# Shaping an antibody against a putative restriction endonuclease

Our target is a putative restriction endonuclease from Actinomycetes, possibly just one domain of it. The site we are looking at combines hydrophobic side chains, several of them on strands, with both acidic and basic residues.

Here is the target: MPIHTRRHGRVQGGERDRTLERRCYARAGIPLYLLCDRELETVTLHSEPGSNDYRTVLSVTYGKSLLLPEPFGFELETADLI

And here is the starting antibody Fv: VH: EVQLVQSGAEVKKPGSSVKVSCKASGGTFNYHAFSWVRQAPGQGLEWMGVIIPMLGFIDYAQKFQGRVTITADESTSTAYMELSSLRSEDTAVYYCARKEYGPDGKRKHYWGQGTLVTVSS VL: NFMLTQPHSVSESPGKTVTISCTRSSGDIGINNVQWYQQRPGSAPTTVIYRDSNRPSGVPDRFSGSIDSSSNSASLTISGLKTEDEADYYCQSFDSSLGERVFGGGTKLTVL

Numbering runs sequentially along each chain. Every structure and binding effect you will meet is computed, not measured. We compare each variant with the reference, the best design so far. Initially that is the starting antibody, which has no reliably predicted position on the target.

## CDR-L3 and the surrounding loops

Carrying light R101Y, the modelled complex appears less stable than the reference. This CDR-L3 mutation trades a positive charge for an aromatic ring, but neither design is placed reliably enough to tell us why that hurts.

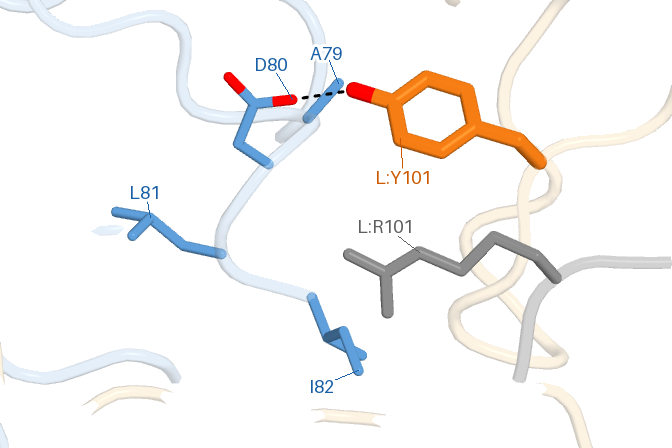
Light R101Y beside target A79, D80, L81 and I82, with the old side chain gray, the new one orange and target residues blue. Only one of the repeated predictions is pictured each time, with dashes for its possible hydrogen bonds; the text follows the consensus of the predictions, so the two can differ.

In silico, the affinity of heavy V50L + light Y50W + light S97N declines. Side chains grow in CDR-H2, the light framework and CDR-L3, respectively, and we cannot separate their effects.

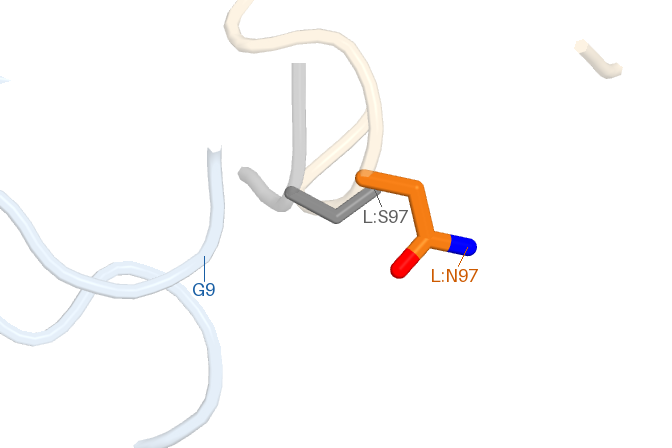
Light S97N near target G9, with the old binder laid onto the new pose.

Think of heavy I58A as a predicted downgrade to binding. It trims a branched CDR-H2 side chain to a methyl group, with no trustworthy contacts to explain the loss.

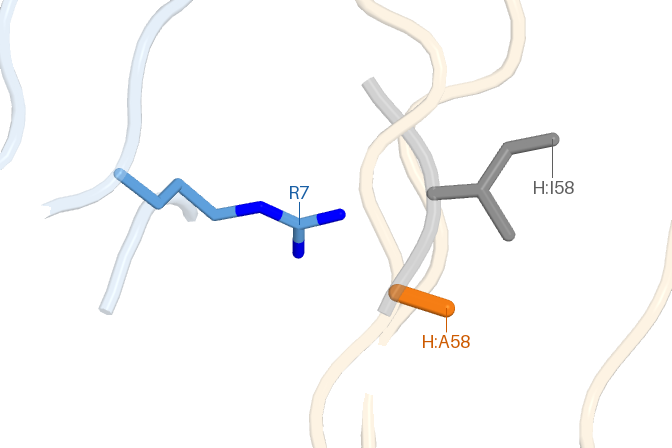
Heavy I58A beside target R7.

With heavy I52P + heavy Y101R + light N32I, the modelled complex looks less stable. Proline constrains CDR-H2, arginine adds charge to CDR-H3, and isoleucine makes CDR-L1 greasier. The binding geometry remains uncertain, and so does the cause.

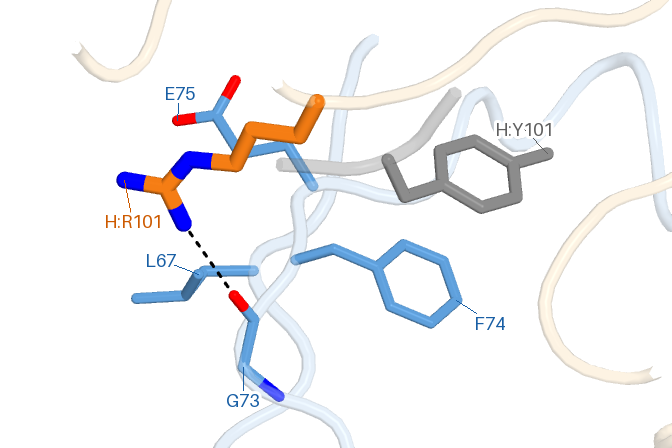
Heavy Y101R near target L67, G73, F74 and E75, with the old binder laid onto the new pose.

The computed affinity of light N32Q is about on par with the reference. The CDR-L1 amide reaches one carbon farther, but no convincing pose emerges. We keep the starting antibody.

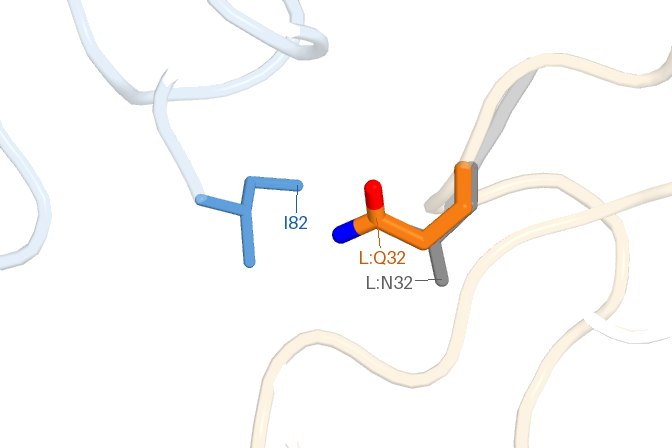
Light N32Q near target I82, with the old binder laid onto the new pose.

Think of light G99L as a predicted upgrade. We now have a credible pose, with the CDR-L3 leucine resting against target R38. Arginine has a hydrocarbon stem beneath its charged tip, and leucine plausibly offers it a packing surface that glycine lacks. This variant becomes the reference.

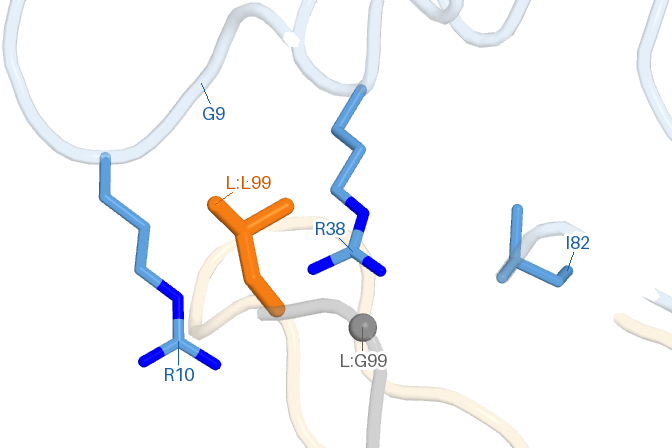
Light G99L among target G9, R10, R38 and I82.

## CDR-H2 and CDR-H3

Carrying heavy I58A on this new background, the modelled complex appears less stable. With isoleucine, this position makes a backbone hydrogen bond to target R7; with alanine, it only grazes that residue. Perhaps the larger side chain helps position the loop in this setting. Heavy R107 gains packing against target E77, apparently too little to compensate.

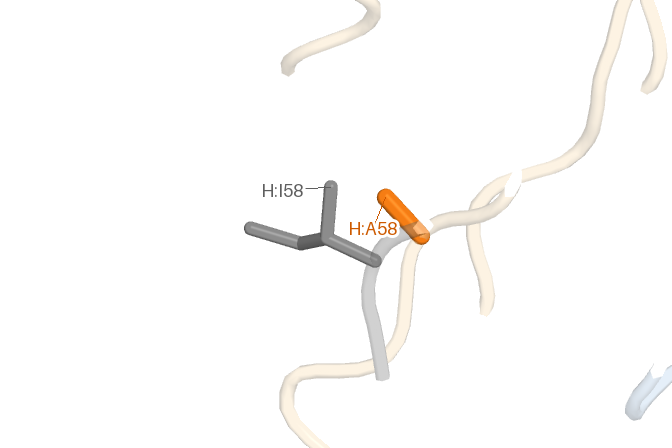
Heavy I58A, with no target residue close enough to draw.

In silico, the heavy K108G variant's affinity falls below the reference. Neither residue at this CDR-H3 position holds a steady target contact, and light R51 even gains a salt bridge to target E75. The contacts don't explain the decline, though glycine might loosen the loop.

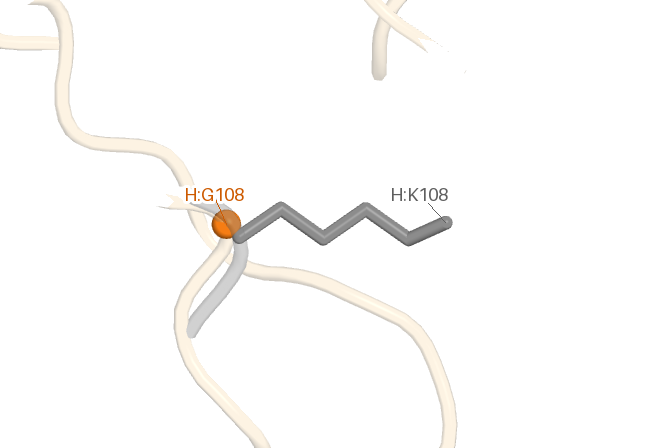
Heavy K108G, with the old binder laid onto the new pose and no target residue nearby.

Think of heavy L55F as a large predicted downgrade. The CDR-H2 leucine lies against target L76 and makes a backbone hydrogen bond to target T5. With phenylalanine, the antibody can no longer be placed reliably. Both residues are hydrophobic, so shape is the likely problem: a rigid ring may not fit where the backbones meet.

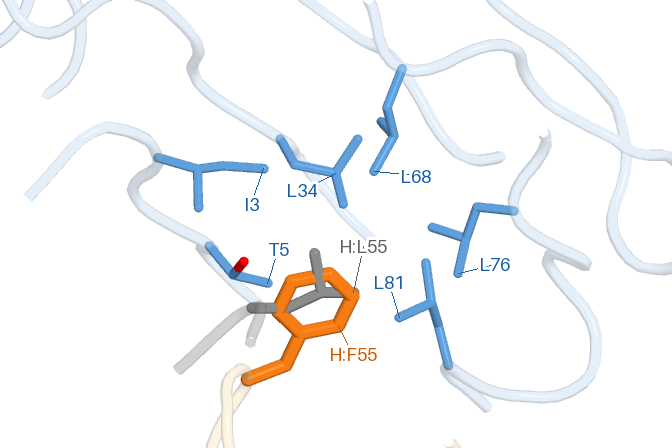
Heavy L55F among target I3, T5, L34, L68, L76 and L81.

With heavy M54Y + heavy L55M + heavy Y101K, the modelled complex appears far less stable. In the reference, heavy M54 nestles against target F72 and F74, beside the heavy L55 contacts we just met. Heavy Y101 leans on target E77 and hydrogen bonds to the backbone of target E75 and E77. Changing all three leaves no dependable pose, and no single mutation can take the blame.

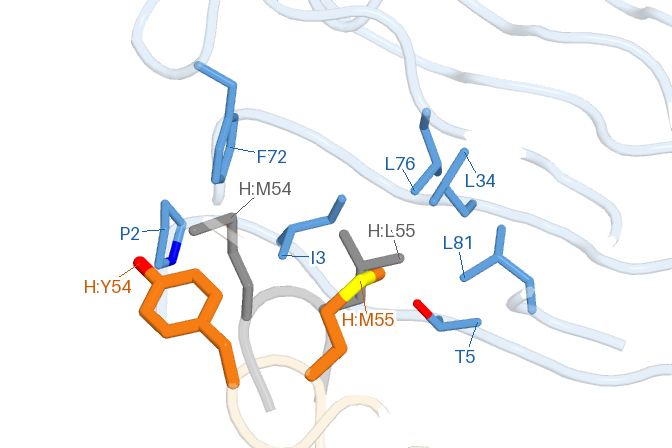
Heavy M54Y + heavy L55M near target I3, T5, L34, F72, L76 and L81.

The computed affinity of heavy R107L drops sharply. This CDR-H3 arginine forms salt bridges with target E77 and D80. Leucine can form neither, and the pose becomes uncertain, suggesting that this acidic patch needs a positive partner.

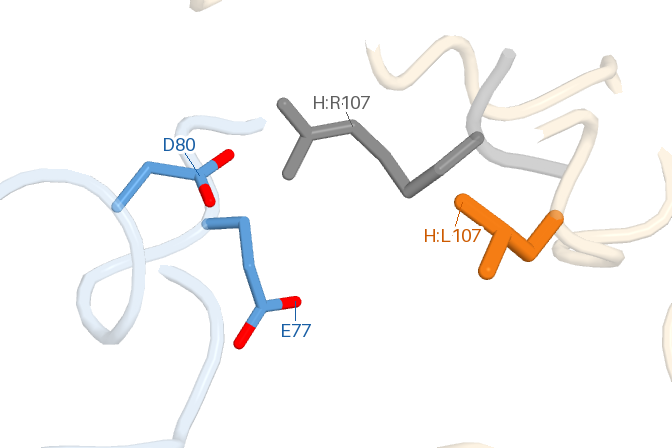
Heavy R107L beside target E77 and D80.

Think of heavy R107Y + light F94I as a large downgrade to predicted binding. Tyrosine cannot replace those salt bridges either, and CDR-L3 loses the ring that rests on target I82. Again we have no reliable pose. That fits a need for the charge, although the light mutation may contribute.

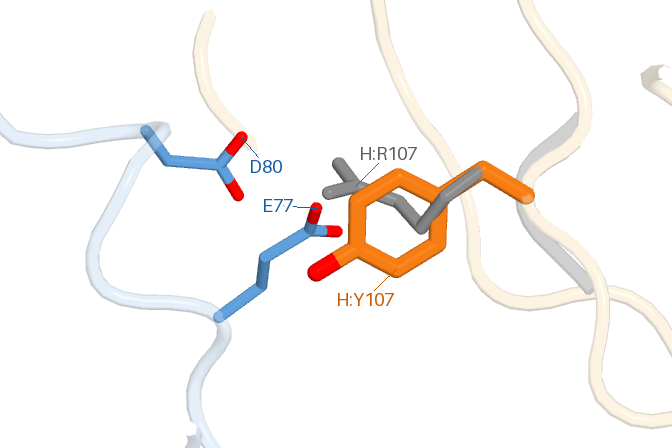
Heavy R107Y near target E77 and D80, with the variant laid onto the earlier pose.

## The CDR1 loops and their neighbours

Carrying heavy Y31F + heavy I58A + light E100L, the modelled complex appears more stable than the reference. In CDR-H1, phenylalanine gives up tyrosine's hydrogen bond to target D80 but stays against target F74 and L76, a natural setting for a nonpolar ring. Heavy A58 keeps the backbone bond to target R7 this time, while light position 100 has no lasting contact before or after.

Elsewhere, heavy W47 gains packing against target I82, as does heavy K99 against target D80, and light S97 gains a backbone hydrogen bond to target R10. All three mutations join light G99L in the reference. Notice that heavy I58A lost twice alone: its companions may outweigh its cost or change its effect.

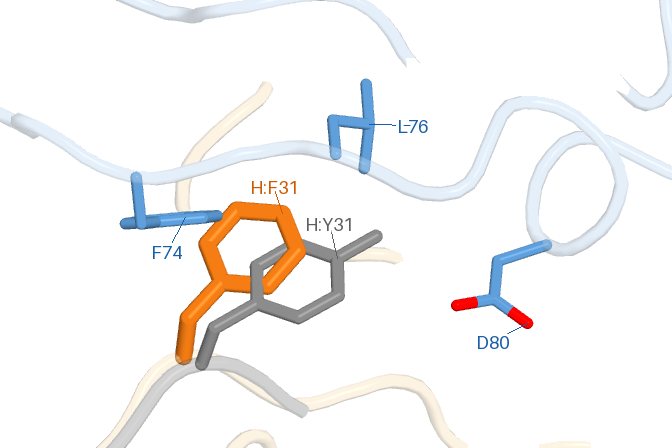
Heavy Y31F beside target F74, L76 and D80.

In silico, the affinity of heavy F34I + heavy K108G declines steeply. Neither position steadily touches the target, yet the interface shifts. Heavy F31 leaves target L76, heavy W47 leaves target I82, and heavy Y101 loses its bond to the target E77 backbone. In exchange, heavy L55 meets target L76, while light N33 and R101 hydrogen bond to the backbone of target G63 and A79, respectively. The original residues may support CDR-H1 and CDR-H3 from within.

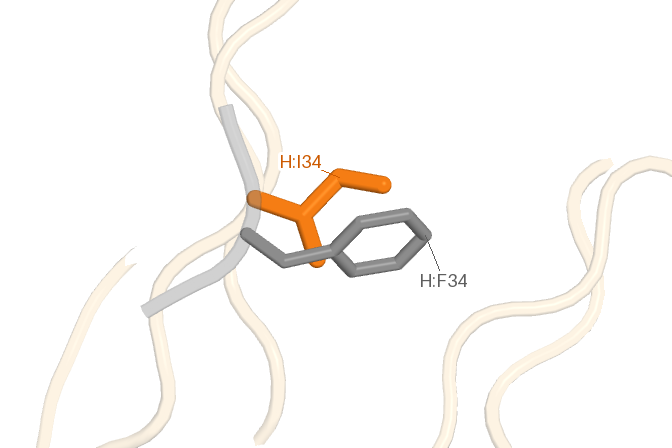
Heavy F34I, with no target residue within drawing range.

Think of heavy K99R as a major predicted downgrade. The CDR-H3 lysine forms salt bridges with target E77 and D80 and presses against the latter. Arginine preserves the charge, yet the pose is no longer dependable. Its longer side chain and broad, flat tip may fit poorly here.

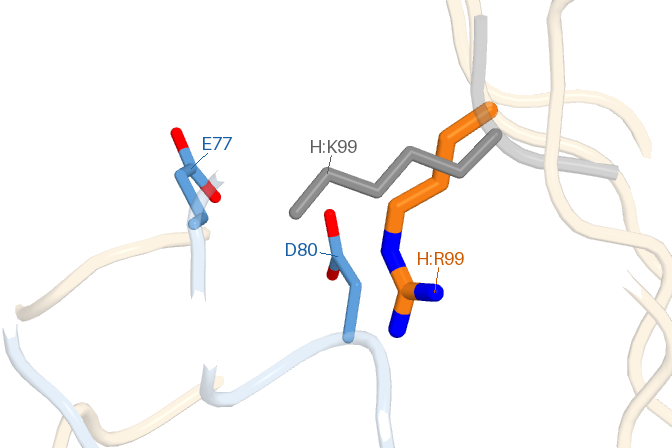
Heavy K99R near target E77 and D80, with the variant laid onto the earlier pose.

Carrying heavy G102L + light I31S, the modelled complex appears far more stable, and we keep both mutations. Heavy position 102 has no steady target contact either way. Light I31 has none either, and its replacement merely brushes target K64, so direct contacts don't explain the gain. Leucine might restrain CDR-H3, or serine might suit an exposed spot in CDR-L1, but neither is tested alone.

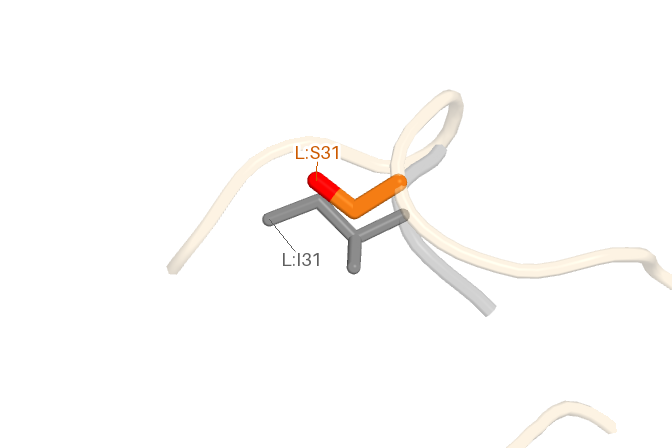
Light I31S, with no target residue near enough to show.

## The whole interface

That variant is our overall best, predicted to bind far better than the start. It carries heavy Y31F + heavy I58A + heavy G102L + light I31S + light G99L + light E100L.

Here is its sequence: VH: EVQLVQSGAEVKKPGSSVKVSCKASGGTFNFHAFSWVRQAPGQGLEWMGVIIPMLGFADYAQKFQGRVTITADESTSTAYMELSSLRSEDTAVYYCARKEYLPDGKRKHYWGQGTLVTVSS VL: NFMLTQPHSVSESPGKTVTISCTRSSGDIGSNNVQWYQQRPGSAPTTVIYRDSNRPSGVPDRFSGSIDSSSNSASLTISGLKTEDEADYYCQSFDSSLLLRVFGGGTKLTVL

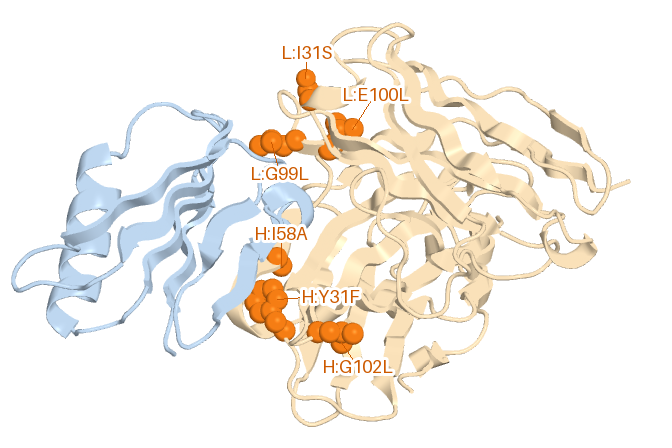
The final complex, with the target pale blue, the binder pale orange and side chains that differ from the start as orange spheres.

So what does this target want? The predictions favor well-fitted hydrophobic side chains over its strands. Heavy F31 and Y101 cover target F74 and L76, with the tyrosine also hydrogen bonding to target D80 and the E77 backbone. Heavy L55 meets target I3, and heavy F57 lies across target T5, R7, C36 and L81. Backbone hydrogen bonds tie heavy L55 and A58 to target T5 and R7.

They also favor complementary charges. Heavy K99, heavy R107 and light R51 all pair with target E77, and the lysine reaches target D80 as well. Acidic heavy D59 answers target R7 and R38.

Around target I82, they favor nonpolar bulk from heavy W47, light F94 and light L99, with that leucine extending to target R38 and Y62. Light R101 adds a hydrogen bond to the target I82 backbone.

Finally, the predictions argue against removing the charge at heavy 107, putting glycine at heavy 108, or assuming that similar residues are interchangeable. At heavy 55 they favor leucine over phenylalanine, and at heavy 99, lysine over arginine.